The only tryptophan in this target sits on a strand beside two glycines, at the edge of a strongly acidic surface. Around it lie a helix bearing acidic and greasy residues, neighbouring strands rich in glutamate, and a loop with a tyrosine and a phenylalanine side by side. A binder here has to satisfy negative charge and bury exposed rings at once.

The target is Regulator of ribonuclease activity B, a bacterial protein that inhibits the RNA-cutting enzyme RNase E. The sequence used may be a single domain of it.

Target sequence: MAYEALLEEQREETRLIIEELLEDGSDPDALYTIEHHLSCNNFDSLEKAAVDAFKLGYEVTEPEELELEDGSTVMCVDILSESALKPELIDAQVEQLVNLVGKYNVDYDGWGTYFEDPDAEDEDDGEEIDDEDDDGVRH

The binder is a nanobody, a single antibody domain that makes contact mainly through three loops, CDR1, CDR2 and CDR3.

Starting design: EVQLVESGGGLVQAGGSLRLSCAASGSIYGFNPMGWYRQAPGKQRVVVASIFGNGRTIYSNSVKGRFTISRDNAKNTVYLQMNSLKPEDTAVYYCWLRLSLSNDYWGQGTQVTVSS

Backbone model:
């Protein structure tokens, strides 16, 4: 895929991801861990890309092999940052990393994040928080 | 919370076809790597096929040309079309999703049995 076409595709994908997060109740001003996925069949190339990302200030995971049944491998690494859910902020990271991997023939495989609505899991027990177990005041 | 739900497994005659599906739901967002592992009885779980956010695919040589992985990013769902099935393909097939190298998620598995 041509370099400019890859960037445009990634910008479109970033907006789809943010839209889904916002529809599910995320706060666009909170900080989310943005996990950029890189892969390559050549370990030395992937390592060079990871070192460059680290020098730019990203957190970099240990590279890991995906080993297939025939013994062949794909090397993977994740490049981590924190960001608000603002398209222009994430676009800047994506552009920076896509430029970086282009120097080494490493693949930029997209990004993801984790979001769990904090209210959904903590609300269920307001009535079953039985203050009578507290030897106190409310009984 | 994150769930991967596989479906589409079953019993099939050699030479037949099956289509596995895996839907990701819950707290995972984005175009994360996804794929399929399989585990035959008494063996290690091994990679069969993976698809990356940019659509790039990898296949083990044992299934290349017979299996096709695909993805519907809008539904966060990955598919494995399995054609020309052989008894050697008999295994539990696990859906896999990688958020980060320390946060891999797995389905509960779906049995595929290919009788001769």
């Amino acid at each position: 895929m041509a370099y400019e076409a890859l960037l445009e595709e990634q910008r479109e994908e970033t907006r789809l991801i943010i839209e889904e997060l916002l529809e599910d109740g995320s706060d666009p001003d909170a900080l989310y861990t943005i996990e950029h996925h890189l892969s390559c069949n050549n370990f030395d190339s992937l390592e060079k890309a990871a070192v460059d990302a680290f020098k730019l200030g990203y957190e970099v995971t240990e590279p890991e092999e995906l080993e297939l049944e025939d013994g062949s491998t794909v090397m993977c690494v994740d490049i981590l940052s924190e960001s608000a859910l603002k398209p222009e902020l994430i676009d800047a990271q994506v552009e920076q990393l896509v430029n970086l991997v282009g120097k080494y023939n490493v693949d930029y495989d997209g990004w993801g994040t984790y979001f769990e609505d904090p209210d959904a899991e903590d609300e269920d027990d307001g009535e079953e928080i039985d203050d009578e177990d507290d030897d106190g005041v409310r009984h | 919370e994150v769930q991967l739900v596989e479906s589409g497994g079953g019993l099939v005659q050699a030479g037949g076809s099956l289509r596995l599906s895996c839907a990701a739901s819950g707290s995972i967002y984005g175009f994360n790597p996804m794929g399929w592992y399989r585990q035959a009885p008494g063996k290690q779980r091994v990679v069969v096929a993976s698809i990356f956010g940019n659509g790039r695919t990898i296949y083990s040589n044992s299934v290349k040309g017979r299996f096709t992985i695909s993805r519907d990013n809008a539904k966060n769902t990955v598919y494995l079309q399995m054609n020309s099935l052989k008894p050697e393909d008999t295994a539990v097939y696990y859906c896999w999703l990688r958020l980060s190298l320390s946060n891999d998620y797995w389905g509960q598995g779906t049995q595929v049995t290919v009788s001769s």

Residues are numbered sequentially along each chain, not by an antibody scheme. Every verdict on binding below comes from a computer's estimate of the interface, and the structures are modelled too; nothing was measured.

The target's tryptophan is Trp111. In the starting model, the binder's Phe31 (CDR1) paired with it backbone to backbone and packed on the target helix at Glu13, Leu16 and Ile17. Nearby, the binder's Tyr29 reached Asp24. Arg56 (CDR2) and Arg98 (CDR3) formed salt bridges with target Asp107 and Glu64, while framework residues Ser60, Asn61 and Ser62 hydrogen-bonded to Glu69 and Asp70. This was the first working design.

### Trial 1: Tyr105Phe

Tyr105, late in the binder's CDR3, made only slight contact with target Tyr114. The mutation removed its hydroxyl and kept the ring. Tyr105Phe was predicted to leave the binder about equally good, and the working design stayed unchanged. Phe105 had no lasting contact with the target, and Phe31 no longer packed on Ile17. With so little contact to lose, the hydroxyl probably mattered little.

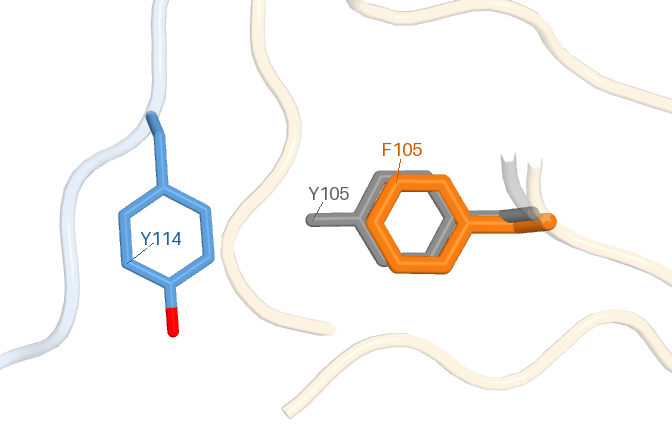
Close-up of Tyr105Phe near target Tyr114, with the old side chain in gray, the new one in orange and the target in blue. Each close-up shows one of several predicted models, with close polar atoms joined by dashes; some don't hold up in repeat predictions, and the text doesn't count them.

### Trial 2: Tyr29Phe

Tyr29 in CDR1 lay against target Glu20, Leu21, Asp24 and Phe115. It also hydrogen-bonded to Asp24 and paired with Thr113 through the backbone. All told, the Tyr29Phe variant was predicted to bind the target far more weakly, so it was set aside. The model gave no dependable placement for Phe29. Phenylalanine keeps the ring but cannot hydrogen-bond through its side chain, so the lost bond to Asp24 is a likely cause.

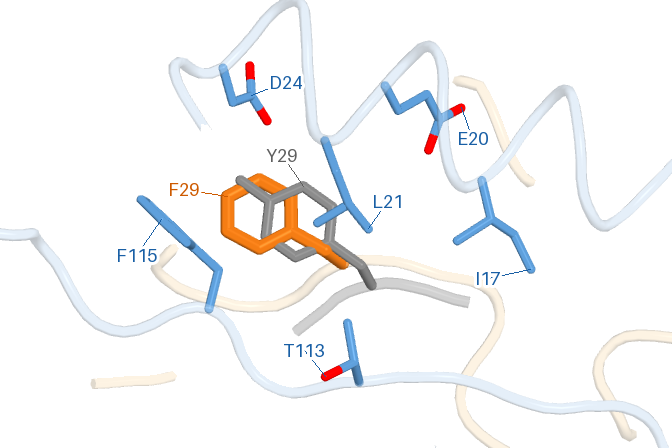
Close-up of Tyr29Phe with target residues Ile17, Glu20, Leu21, Asp24, Thr113 and Phe115.

### Trial 3: Tyr29Lys

The same tyrosine, with its packing on the helix and its bond to Asp24, was next exchanged for a flexible, positively charged lysine. The target was modelled as associating with the Tyr29Lys variant far less readily than with the working design, which was kept. Lys29 could not be placed with confidence. Positive charge near Asp24 and Glu20 apparently did not make up for the lost aromatic ring and hydroxyl.

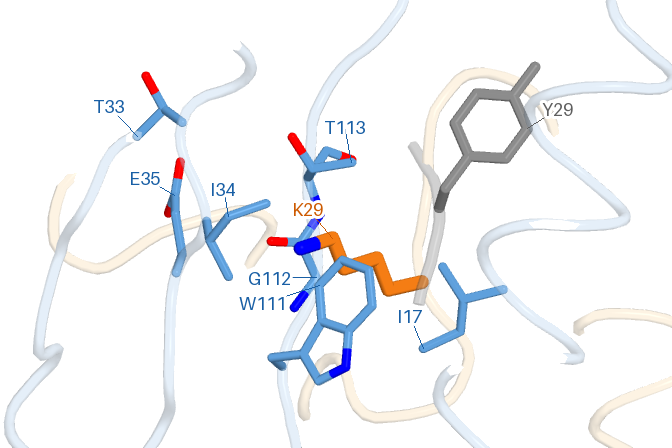
Close-up of Tyr29Lys, laid onto the working design's pose, with target residues Ile17, Thr33, Ile34, Glu35, Trp111, Gly112 and Thr113.

### Trial 4: Tyr29Ile

Here the tyrosine that touched Glu20, Leu21, Asp24 and Phe115 gave way to isoleucine, which is greasy but neither aromatic nor polar. With Tyr29Ile installed, the binder was expected to prove far inferior, and the mutation was dropped. No reliable contacts could be read for Ile29. Its side chain cannot form a hydrogen bond to Asp24, which may account for much of the predicted loss.

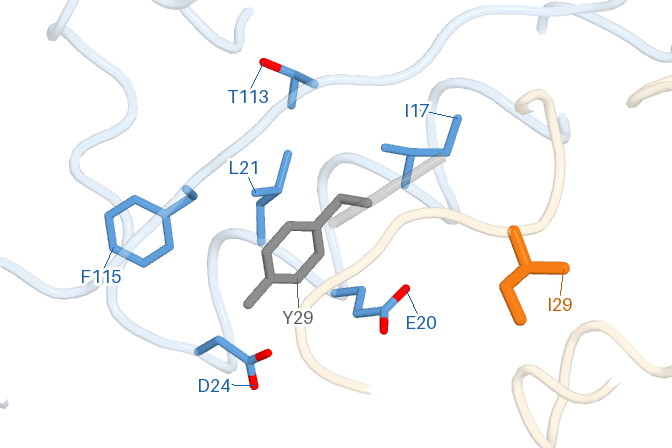
Close-up of Tyr29Ile, laid onto the working design's pose, with target residues Ile17, Glu20, Leu21, Asp24, Thr113 and Phe115.

### Trial 5: Tyr29Arg

Arginine can both carry charge and form hydrogen bonds, so this mutation put a different polar group where Tyr29 had met Asp24 and the helix. Tyr29Arg was predicted to leave a much weaker binder, and the working design stood. The position of Arg29 was too uncertain to interpret. As with lysine, a positive charge did not seem to replace tyrosine's combination of ring and hydroxyl.

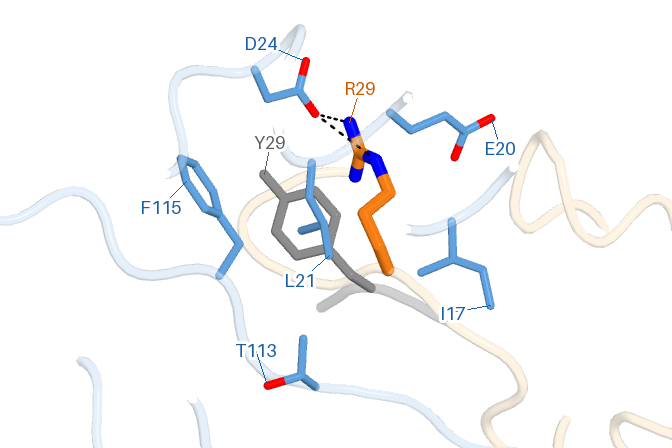
Close-up of Tyr29Arg with target residues Ile17, Glu20, Leu21, Asp24, Thr113 and Phe115.

### Trial 6: Asn54Asp

Asn54 in CDR2 packed on target Asp109, and its side chain hydrogen-bonded to the backbone of Tyr108. The mutation changed a neutral amide into a negatively charged acid of similar size. All told, the Asn54Asp variant was predicted to bind the target more weakly, and it was not carried forward. Asp54 had no trustworthy modelled position. Repulsion from the target's Asp107 and Asp109 is a plausible reason.

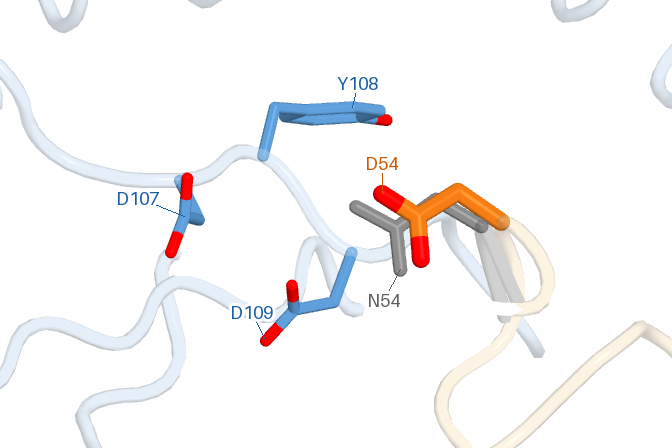
Close-up of Asn54Asp with target residues Asp107, Tyr108 and Asp109.

### Trial 7: Leu99Tyr

Leu99 in CDR3 packed on target Glu35, Thr113 and Tyr114. Tyrosine is larger, aromatic and partly polar. The target was modelled as associating less readily with the Leu99Tyr variant than with the working design, which remained in place. The model was unsure where Tyr99 would sit. The larger side chain may have been hard to accommodate, though no contact shows this directly.

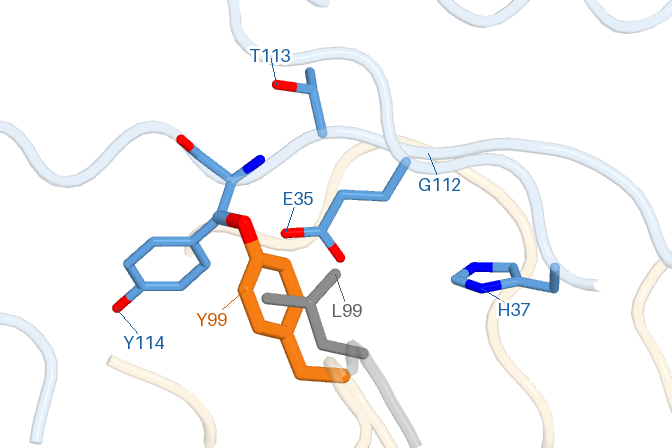
Close-up of Leu99Tyr with target residues Glu35, His37, Gly112, Thr113 and Tyr114.

### Trial 8: Tyr29Phe + Tyr59Lys

This variant combined the earlier Tyr29Phe with a change at Tyr59 in CDR2, which only grazed target Leu68. Tyr29 still had its packing and its bond to Asp24 in the working design. With both mutations installed, the binder was expected to prove far inferior, so neither was kept. Neither new residue was placed reliably. Because Tyr29Phe alone had already brought a large predicted loss, it could account for this one; the separate effect of Tyr59Lys is unknown.

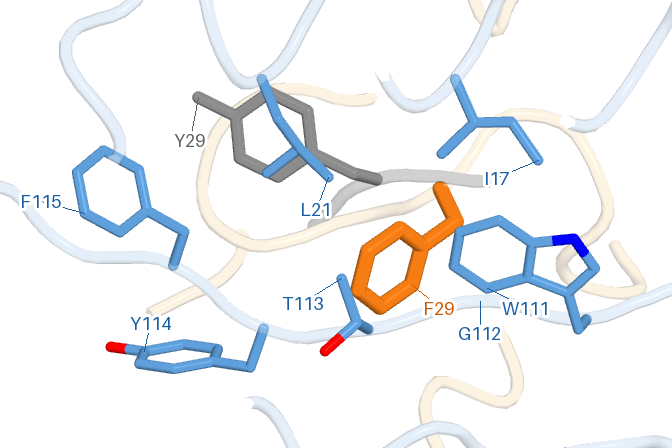
Close-up of Tyr29Phe from the double variant, laid onto the working design's pose, with target residues Ile17, Leu21, Trp111, Gly112, Thr113, Tyr114 and Phe115.

### Trial 9: Asn32Leu + Tyr105Met

Asn32 in CDR1 hydrogen-bonded to target His37, while Tyr105 lightly touched Tyr114. Both became flexible, nonpolar residues. Asn32Leu + Tyr105Met was predicted to leave a weaker binder, and the working design was retained. No firm contacts emerged for either replacement. Leucine cannot make a side-chain hydrogen bond to His37, which may have contributed, but the pair cannot be separated.

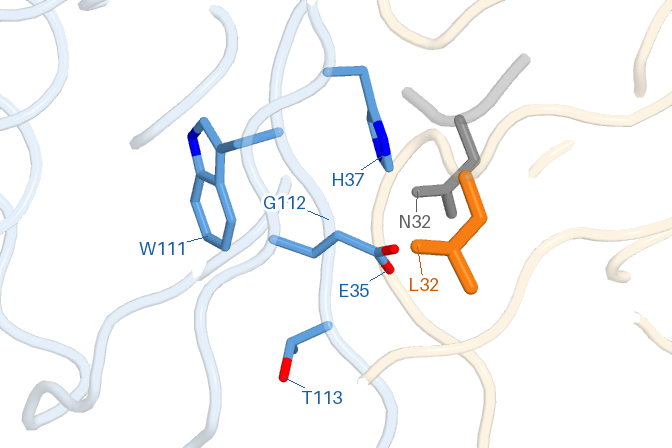
Close-up of Asn32Leu with target residues Glu35, His37, Trp111, Gly112 and Thr113.

### Trial 10: Gly30Leu + Phe52Tyr

Gly30 in CDR1 brushed target Ile17, Trp111 and Gly112. Phe52 in CDR2 packed on Asp109. One mutation added a bulky side chain where there had been none, and the other added a hydroxyl to a ring. All told, the Gly30Leu + Phe52Tyr variant was predicted to bind the target more weakly, and both changes were discarded. The new side chains were poorly defined in the model. Leucine's added bulk may have crowded the site, but the contacts do not show which mutation was responsible.

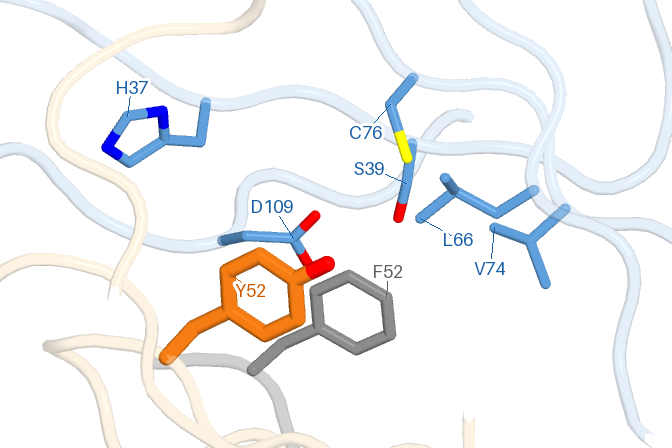
Close-up of Phe52Tyr with target residues His37, Ser39, Leu66, Val74, Cys76 and Asp109.

### Trial 11: Ser27Asn

Ser27, at the start of CDR1, packed on target Tyr114 and Glu116 and hydrogen-bonded to the backbone of Phe115 through both its side chain and its own backbone. Asparagine is larger but still polar. The target was modelled as associating with the Ser27Asn variant about as readily as with the working design, which was left unchanged. Asn27 kept only faint contact with Asp24 and Phe115, and the whole pose shifted. Phe31 lost its backbone pairing with Trp111 but packed on Leu21, Gly112 and Thr113, gains that may have offset the losses.

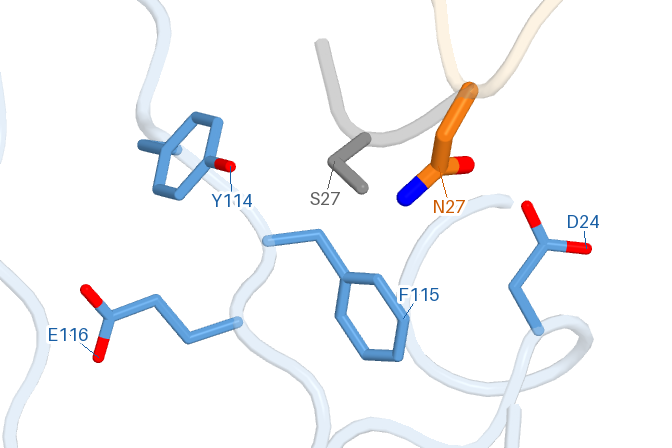
Close-up of Ser27Asn with target residues Asp24, Tyr114, Phe115 and Glu116.

### Trial 12: Ser27Leu + Tyr59Met

Ser27, with its hydrogen bonds to Phe115, became a greasy leucine. Tyr59, which barely reached Leu68, became methionine. With Ser27Leu + Tyr59Met installed, the binder was expected to prove inferior, and the working design held. Neither new side chain had a settled position. Leucine is nonpolar and cannot replace serine's side-chain hydrogen bond, a possible factor, though Tyr59Met was never tested alone.

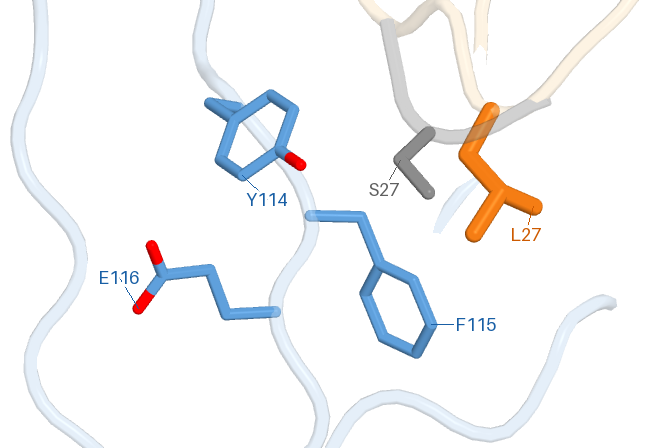
Close-up of Ser27Leu with target residues Tyr114, Phe115 and Glu116.

### Trial 13: Ser27Ile + Leu99Gly

This variant placed another nonpolar residue at Ser27, beside Tyr114, Phe115 and Glu116. It also removed the side chain of Leu99, which packed on Glu35, Thr113 and Tyr114. Ser27Ile + Leu99Gly was predicted to leave a weaker binder, and neither mutation was adopted. The modelled contacts were too unsure to use. Glycine has no side chain with which to replace leucine's packing, but the loss cannot be divided between the two changes.

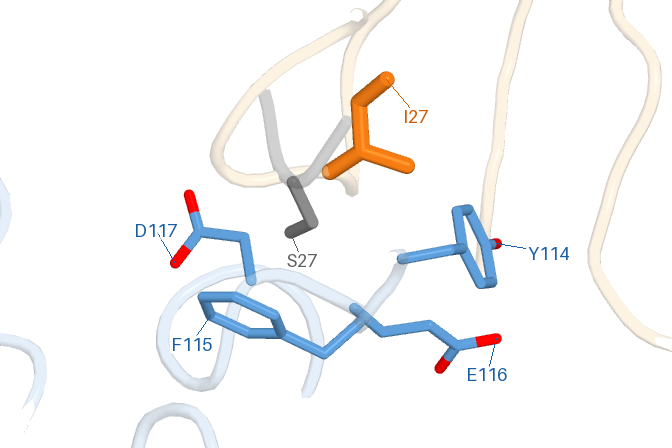
Close-up of Ser27Ile with target residues Tyr114, Phe115, Glu116 and Asp117.

### Trial 14: Tyr105Leu

Tyr105, still only skimming target Tyr114, was changed to leucine, losing both ring and hydroxyl. All told, the Tyr105Leu variant was predicted to bind the target more weakly, and tyrosine was retained. Leu105 could not be located securely. Since phenylalanine had been tolerated here, the aromatic ring may be what counts, though the slight contact with the target does not explain how.

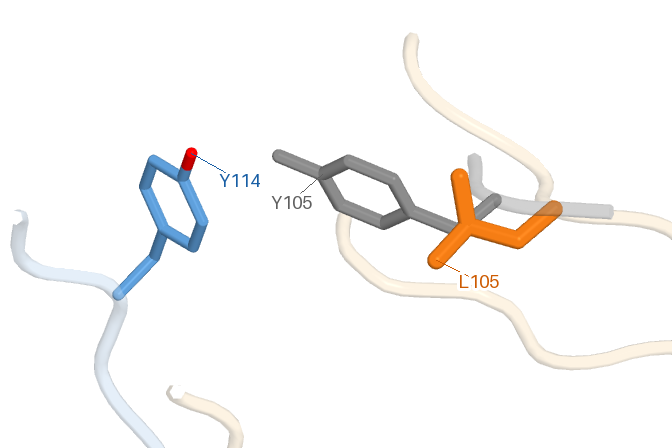
Close-up of Tyr105Leu near target Tyr114.

### Trial 15: Phe31Tyr + Leu99Ile

Phe31 packed on the target helix at Glu13, Leu16 and Ile17 and paired with Trp111 through the backbone. Leu99 packed on Glu35, Thr113 and Tyr114. One mutation added a hydroxyl, and the other changed the shape of a greasy side chain. The target was modelled as associating less readily with this double variant than with the working design, which was kept. Neither replacement was confidently placed. A polar hydroxyl may suit Phe31's greasy surroundings poorly, but Leu99Ile could equally be to blame.

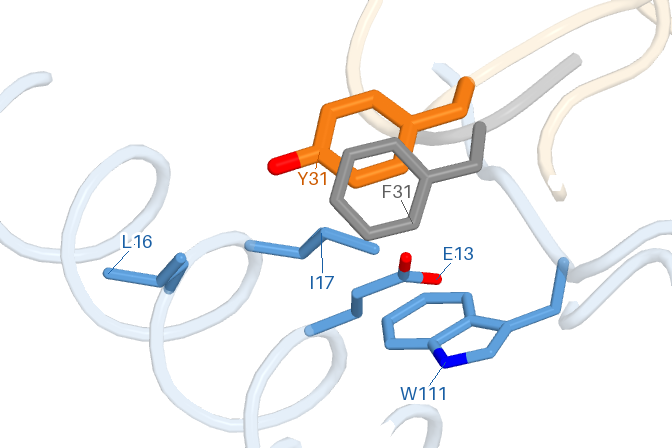
Close-up of Phe31Tyr with target residues Glu13, Leu16, Ile17 and Trp111.

### Trial 16: Asn32Arg + Phe52Ile

Asn32 hydrogen-bonded to target His37, and Phe52 packed on Asp109. The variant put a long, positively charged side chain at the first position and a smaller, nonaromatic one at the second. With Asn32Arg + Phe52Ile installed, the binder was expected to prove superior, and both mutations were carried forward in a new working design.

Arg32 formed a salt bridge with Glu35, packed on Gly112 and Thr113, and hydrogen-bonded to the backbone of Thr113. Ile52 touched Leu66, Val74 and Asp109 only lightly, and neighbouring Gly53 lost its backbone bond to Asp109. The new charge pairing is the likeliest source of the gain, but the mutations were not separated.

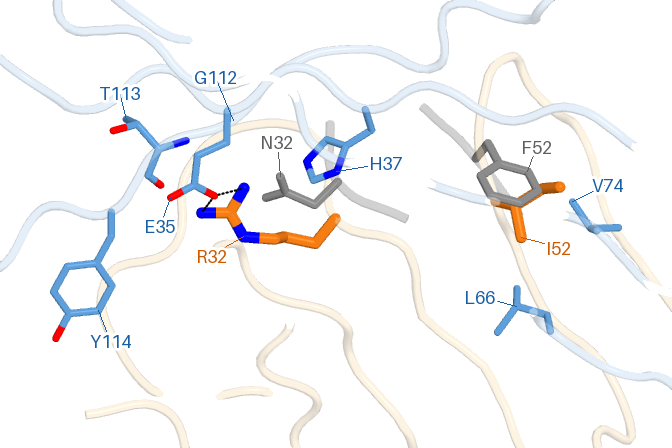
Close-up of Asn32Arg + Phe52Ile with target residues Glu35, His37, Leu66, Val74, Gly112, Thr113 and Tyr114.

### Trial 17: Leu101Arg

In the new working design, Leu101 in CDR3 packed on target Leu80. The mutation exchanged this greasy contact for a long, positively charged side chain. Leu101Arg was predicted to leave a much stronger binder, and it joined the two mutations already carried. Arg101 formed a salt bridge with Glu59. Val2 and Ile28 also came to pack on Tyr114, although Ser27 lost its side-chain hydrogen bond to Phe115. Opposite charges meeting on an acidic surface probably drove much of the improvement.

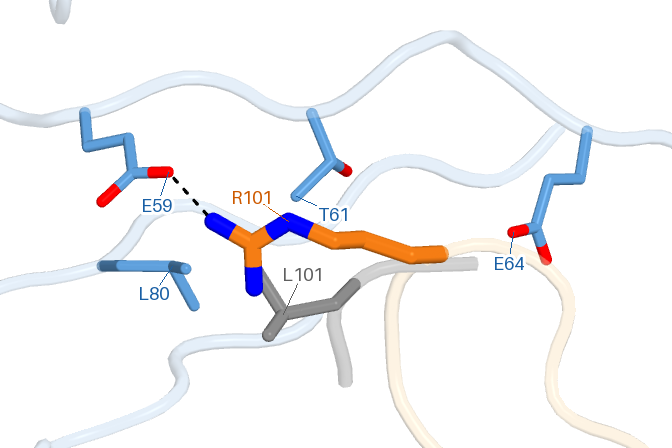
Close-up of Leu101Arg with target residues Glu59, Thr61, Glu64 and Leu80.

### Trial 18: Leu99Ser

By this stage Leu99 packed only on target Tyr114. Serine is smaller and polar. All told, the Leu99Ser variant was predicted to bind the target about equally well, so leucine stayed. Ser99 scarcely met Asp78, and Val2 and Tyr29 each lost a packing contact. Val47 gained packing on Glu67, and Arg98 on Cys76. These small exchanges may have balanced out.

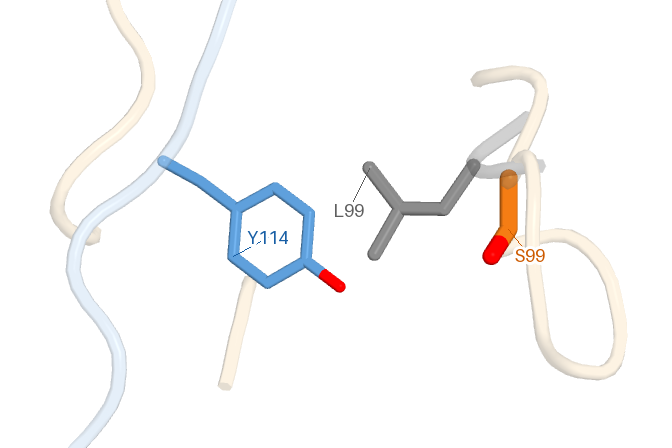
Close-up of Leu99Ser near target Tyr114.

### The best design

The best design was the one reached with Leu101Arg. It differs from the start by Asn32Arg, Phe52Ile and Leu101Arg, and it was predicted to bind far more strongly.

Final design: EVQLVESGGGLVQAGGSLRLSCAASGSIYGFRPMGWYRQAPGKQRVVVASIIGNGRTIYSNSVKGRFTISRDNAKNTVYLQMNSLKPEDTAVYYCWLRLSRSNDYWGQGTQVTVSS

Its modelled interface, held with moderate confidence, has Arg32 in salt bridges with Glu35 and Asp78, and Arg101 in one with Glu59. Tyr29 keeps its bond to Asp24.

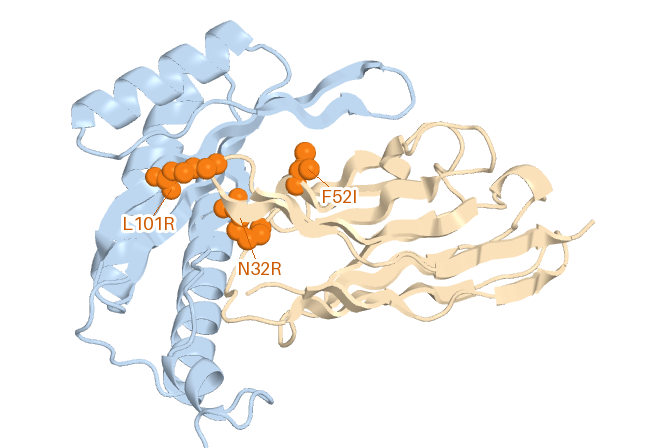
The whole final complex, with the target in pale blue, the binder in pale orange and the side chains that differ from the start as orange spheres.

### What this target wants from a binder

The predictions favor positive charge placed where it can meet the target's acids. Arginine at position 101, facing Glu59, has the clearest support because it was tested alone. Arginine at 32, facing Glu35 and Asp78, looks favorable too, but it arrived together with Phe52Ile. Arg56 and Arg98 make similar salt bridges and were never varied.

Charge is not a cure-all. Position 29 calls for tyrosine: phenylalanine, lysine, isoleucine and arginine were each predicted to be far worse. Its ring packs on the helix and Phe115 while it hydrogen-bonds to Asp24. Position 54 favors neutral asparagine over aspartate beside Asp107 and Asp109.

Position 27 accepted serine or asparagine, whereas leucine and isoleucine appeared only in weaker double variants, so a polar residue is the safer choice. Position 105 seems to want an aromatic ring. At 99, leucine or serine served about equally in the later design, while tyrosine was unfavorable in the earlier one. Phe31 is best left alone, though its one replacement was tested only alongside another change.

The main things to avoid are added negative charge near the target's aspartates and any replacement of Tyr29. Greasy substitutions at 27 and 32 also look unpromising, with less certainty.